User: The target is a dual specificity protein phosphatase from Paramecium.

Target sequence: MLNHNIALVMSLDNEIKDKGNLFVGGWESIKLIKDQQINAVLSAVWFGCKSLDKNVEHLIIKAEDNPNYEMSKHFEESVKFINDNLKITNVLVHCAAGISRSVCLIIAYMIKIHKIKPQDALMKIQQNRKWANPNDGFKKQLEKYYNEVIEGVQ

Starting minibinder: ENETPEEIKAKAFEVAKDFYGYLNDDDEDKVTIEIVDDNTVYVYFEGQRMTLKKDDDGEWAINLVRNVKQ

Reply: All structures and binding changes here are computational predictions, with none confirmed by measurement.

User: Binder loop residue E46 forms a salt bridge with target K54, and I62 on strand 4 rests against target I60. Would E46Q+I62Y bind more weakly than the start, or more strongly?

Reply: Far more weakly, the predictions say, so the start remains our template, the best design so far. No reliable bound structure emerges. Lost charge or tyrosine's bulk could be responsible, but the pair doesn't separate them.

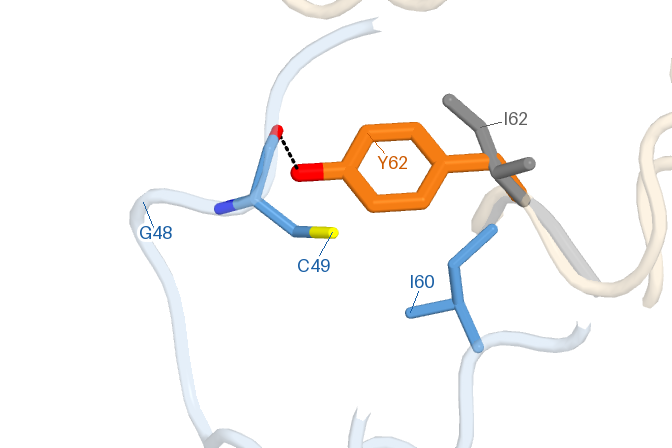
I62Y beside target G48, C49 and I60, with the old side chain gray, the new one orange and target residues blue. Only one of the repeated predictions is pictured each time, with dashes for its possible hydrogen bonds; the discussion ignores those that don't recur across predictions.

User: V65 on strand 4 makes a backbone hydrogen bond with target H58. Which direction does binding move with V65E?

Reply: Sharply downward in the prediction, with no convincing placement of the binder. Pairing the strands may bury the new charge, which would be costly.

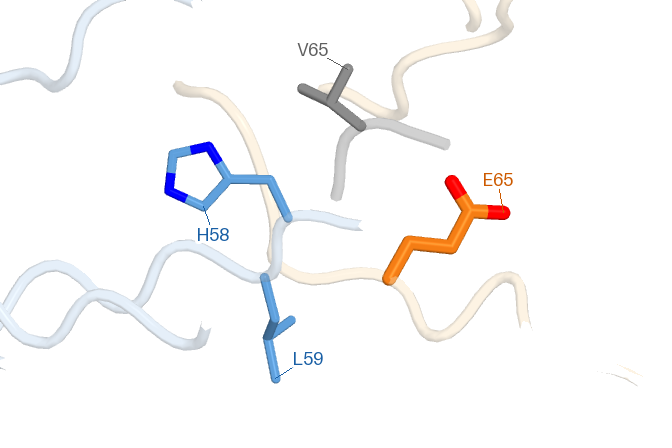
V65E overlaid on the template's pose, with target H58 and L59.

User: F19 on helix 1 touches target C49, K50 and S51, bonding to the S51 backbone. N67 on strand 4 hydrogen-bonds to target E57 and the K54 backbone. If I introduce F19L+N67Q, does binding go down?

Reply: No, predicted binding goes up, and this becomes the template. L19 loses only the C49 contact, Q67 just grazes target K54 and N55, and binder R66 gains packing against target E57. These contacts don't readily explain the gain or show which substitution supplies it.

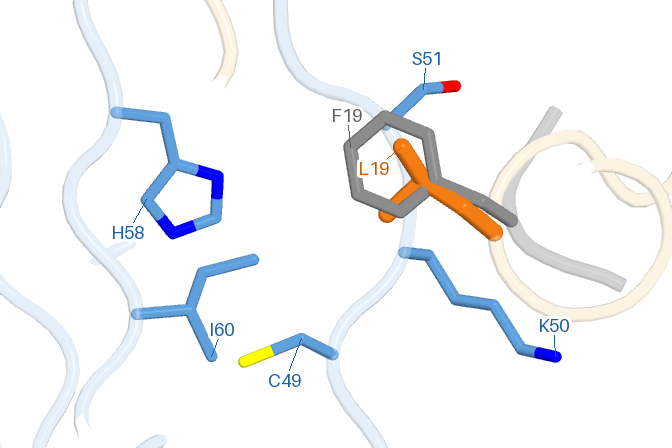
F19L with target C49, K50, S51, H58 and I60.

User: Binder I62 lies against target I60. Which binds more tightly, the I62A variant or the template?

Reply: The variant is predicted to, so I62A is carried forward. Alanine hardly reaches I60. A smaller side chain may let the strands settle together more easily, which would also fit the poor result of the variant containing I62Y.

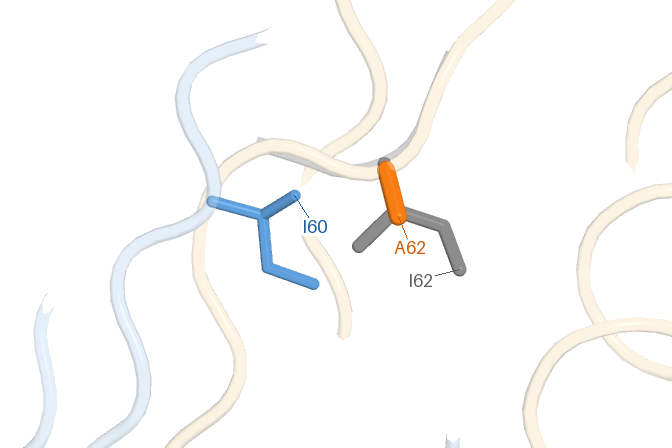
I62A with target I60.

User: On strand 4, N63 hydrogen-bonds to target E77 and the I60 backbone, while Q67 touches target K54. If N63G+Q67S were made, would binding suffer?

Reply: Yes, predicted binding suffers badly, and no dependable complex emerges. Glycine may make the strand too flexible, or serine may be too short to reach K54; neither is isolated here.

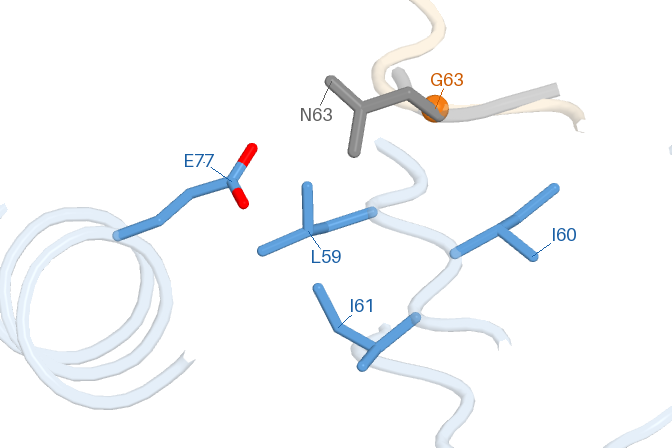
N63G overlaid on the template's pose, with target L59, I60, I61 and E77.

User: True or false: Q67N alone, shortening the binder side chain that touches target K54, weakens binding.

Reply: True, it is predicted to be weaker, so Q67 stays. Asparagine regains its hydrogen bond to the K54 backbone, but glutamine's longer reach may fit better. This suggests N67Q contributed to the earlier paired gain.

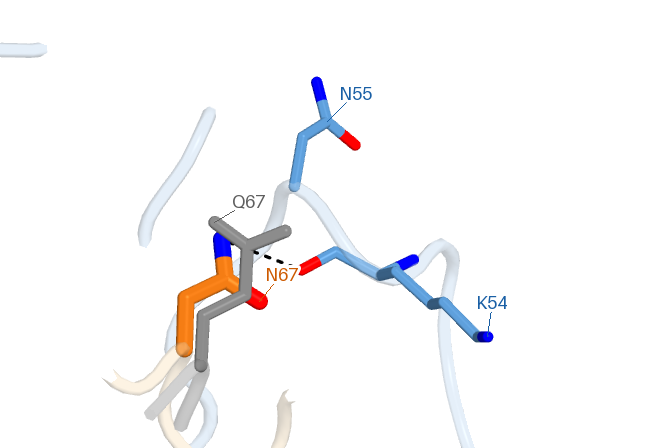
Q67N with target K54 and N55.

User: Binder V65 pairs with the backbone of target H58. Would V65T bind more weakly or more strongly?

Reply: Much more weakly, by prediction, with no trustworthy binding arrangement. Threonine is shaped like valine but replaces a methyl with a hydroxyl. Together with V65E, that suggests polarity is poorly tolerated here.

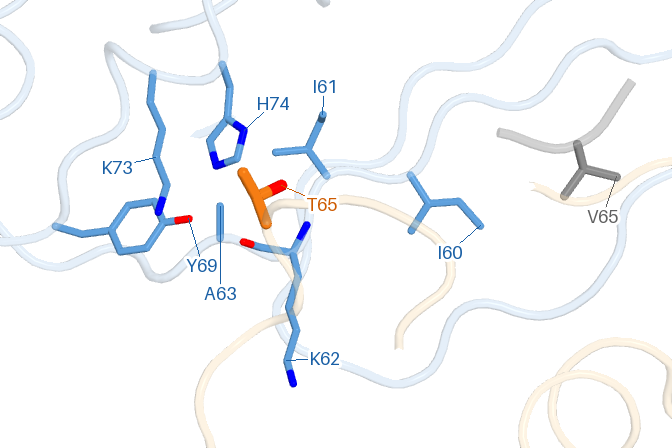
V65T overlaid on the template's pose, with target I60, I61, K62, A63, Y69, K73 and H74.

User: L19 on helix 1 touches target K50 and S51 and bonds to the S51 backbone. Which way does binding move with L19Y?

Reply: Upward in the prediction, making this the template. Y19 keeps those contacts, adds packing against target C49, H58 and I60, and hydrogen-bonds to H58. Binder Q67 also gains contact with target N55. The ring probably fills this patch better than leucine, while its hydroxyl offers a bond that phenylalanine cannot.

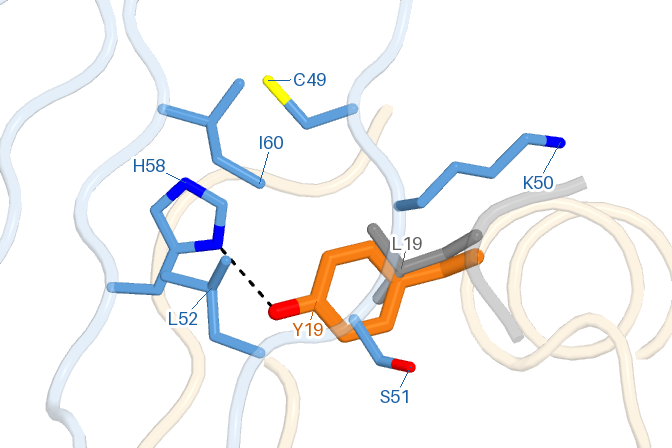
L19Y with target C49, K50, S51, L52, H58 and I60.

User: V41 on strand 2 has no lasting target contact, while loop residue E46 touches target K54 and forms a salt bridge with it. If I introduce V41A+E46D, does binding go down?

Reply: No, it is predicted to hold steady, and the template stays. A41 makes no lasting contact either, and D46 keeps both interactions. The flexible lysine can probably accommodate either acid.

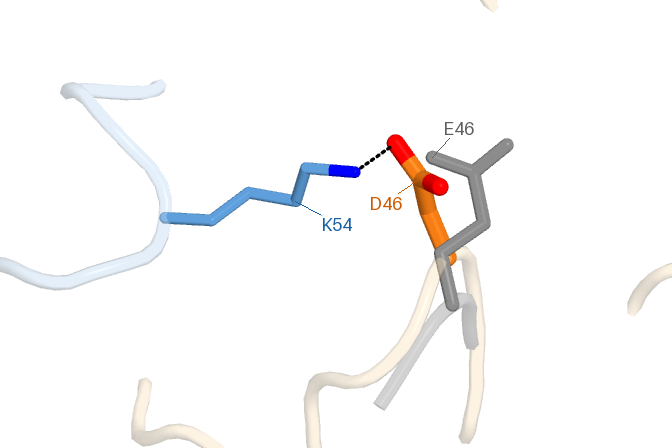
E46D with target K54.

User: Binder N63 pairs with the backbone of target I60, makes a further hydrogen bond to it, and bonds to target E77. Which binds more tightly, N63K or the template?

Reply: Neither; they are predicted to be equivalent, so N63 stays. Lysine keeps the backbone pairing and forms a salt bridge with E77, but loses the extra bond to I60. The new charge pair apparently brings no net benefit.

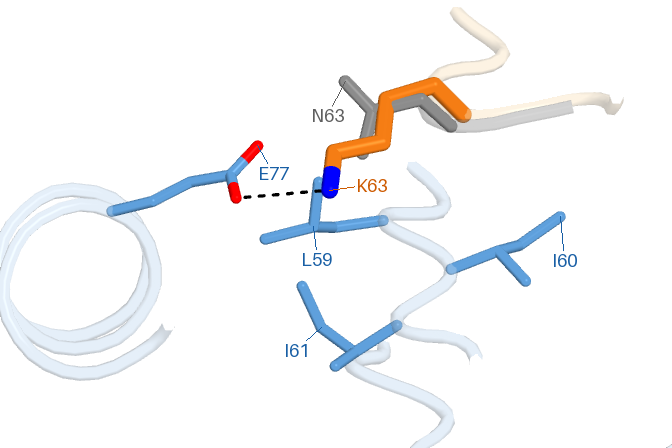
N63K with target L59, I60, I61 and E77.

User: If N63V replaced that same asparagine beside target I60 and E77, would binding suffer?

Reply: No, modelled binding holds steady, leaving the template unchanged. Valine retains only the backbone pairing with I60, so the E77 contact looks dispensable. What probably matters is keeping the strand's shape, which valine does well and glycine poorly.

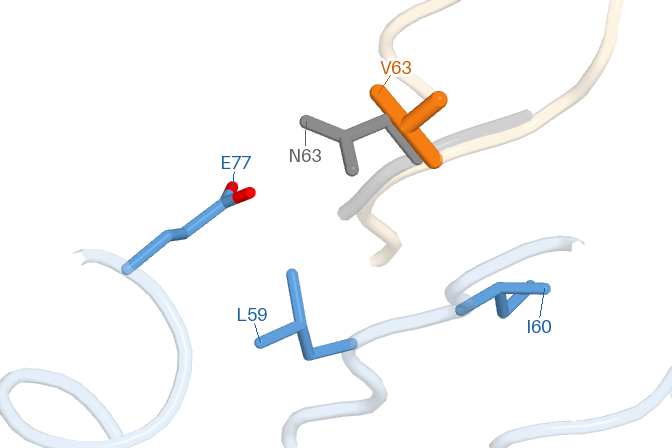
N63V with target L59, I60 and E77.

User: Binder loop residue Y22 hydrogen-bonds to target K54. True or false: Y22N weakens binding.

Reply: False; computed binding barely shifts, and Y22 is kept. Asparagine makes no persistent target contact. The lost bond may matter little because binder E46, Q48 and Q67 also engage K54.

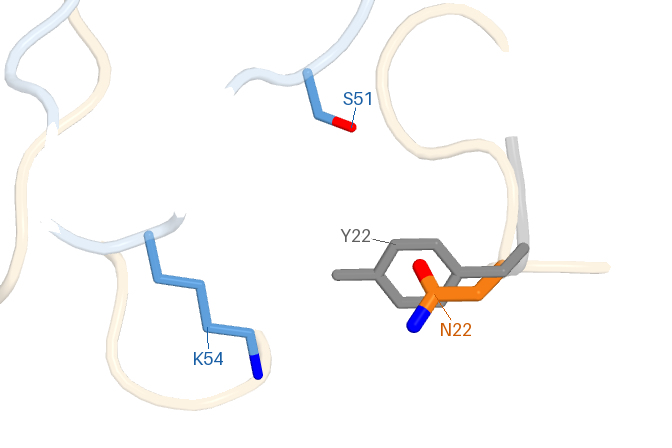
Y22N with target S51 and K54.

User: Q48 on strand 3 leans on target K54 and hydrogen-bonds to its backbone. Would Q48V be weaker or stronger?

Reply: Probably neither; the predictions are roughly equal, and the template stands. Valine keeps the packing without the hydrogen bond, and binder Q67 loses touch with target N55. Neither lost contact seems essential.

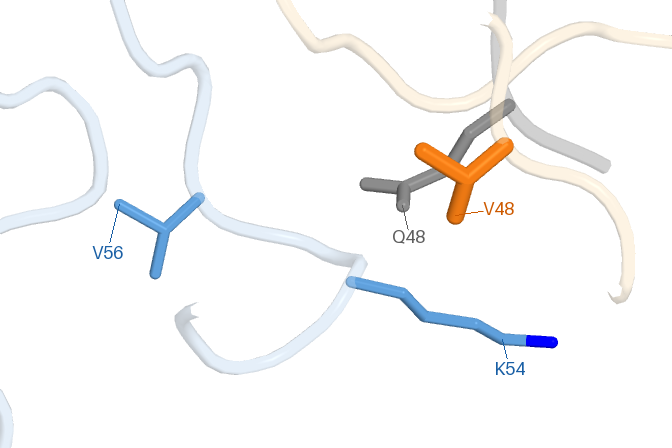
Q48V with target K54 and V56.

User: Which direction does binding move with Q48M, replacing the same glutamine against target K54?

Reply: Nowhere; the prediction stays flat, so Q48 remains. Methionine also keeps only the packing. Binder E46 gains a backbone hydrogen bond to K54, while Q67 loses contact with target K54 and N55. This region seems able to trade contacts at little cost.

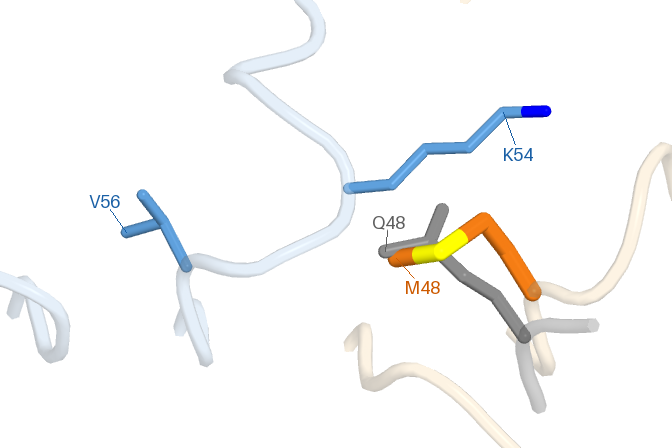
Q48M with target K54 and V56.

User: Binder Y19 contacts target C49, K50, S51, H58 and I60, with hydrogen bonds to S51 and H58. Its loop neighbor Y20 touches S51. If I introduce Y19V+Y20T, does binding go down?

Reply: Yes, predicted binding drops steeply, and the binder cannot be placed with confidence. Two short side chains probably cannot cover the surface the rings did. The L19Y result points toward position 19, but Y20T may contribute too.

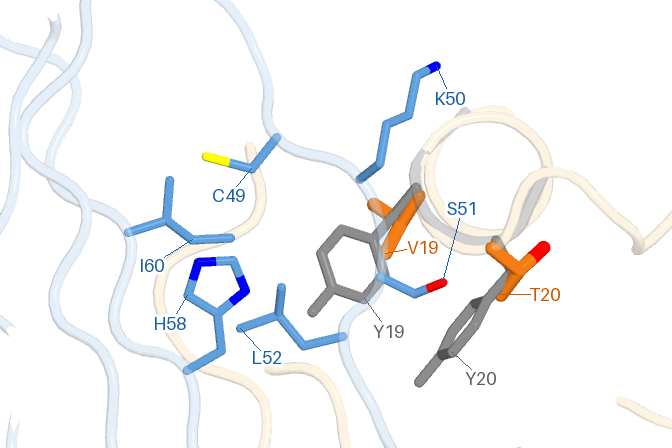
Y19V+Y20T overlaid on the template's pose, with target C49, K50, S51, L52, H58 and I60.

User: Binder loop residue D56 forms a salt bridge with target K73, and V65 pairs with the backbone of target H58. Which binds more tightly, D56Y+V65M or the template?

Reply: The template is predicted to. Y56 has no stable target contact, while M65 keeps the backbone bond and adds packing against target H58 and I60. Losing the salt bridge may outweigh that packing, or methionine may itself fit less well than valine.

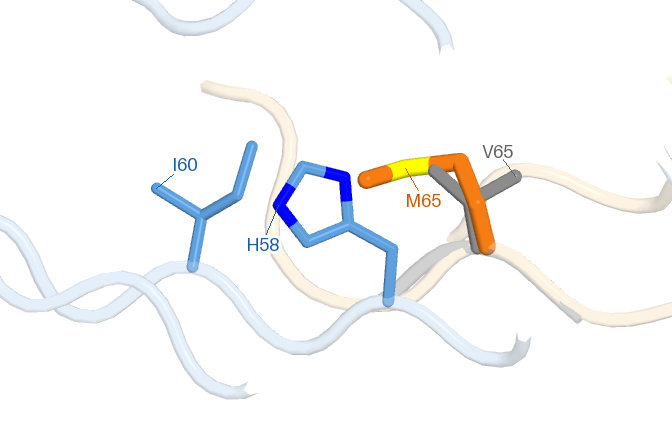
V65M with target H58 and I60.

User: Which design is best overall?

Reply: The one carrying F19Y+I62A+N67Q relative to the start. It is predicted to bind far better, with a confidently modelled interface.

Final sequence: ENETPEEIKAKAFEVAKDYYGYLNDDDEDKVTIEIVDDNTVYVYFEGQRMTLKKDDDGEWAANLVRQVKQ

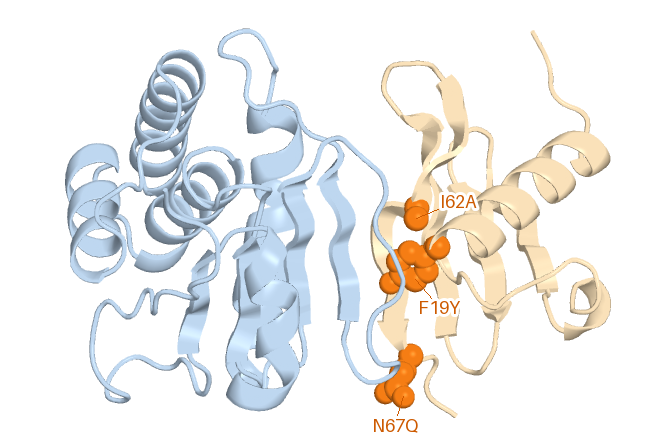
The whole final complex, with the target pale blue, the binder pale orange and side chains that differ from the start as orange spheres.

User: What does this target want from a binder?

Reply: The predictions favor a binder strand running along target E57 to I60, paired through the backbones of binder positions 63 and 65. On that strand they prefer a small alanine at 62, nonpolar valine at 65, and glutamine over asparagine at 67. Alongside it, they favor tyrosine at binder position 19, spanning target C49, K50, S51, H58 and I60 and hydrogen-bonding to H58.

Other binder positions look more forgiving: 63 accepts asparagine, lysine or valine, 48 accepts glutamine, valine or methionine, and 22 accepts tyrosine or asparagine. Keeping acids at 46 and 56, opposite target K54 and K73, seems prudent, though neither charge is removed on its own.

The clearest thing to avoid is a polar or charged side chain at binder position 65. With less certainty, since the substitutions come in pairs, the predictions also argue against a bulky ring at 62, glycine at 63, and small side chains at 19 and 20.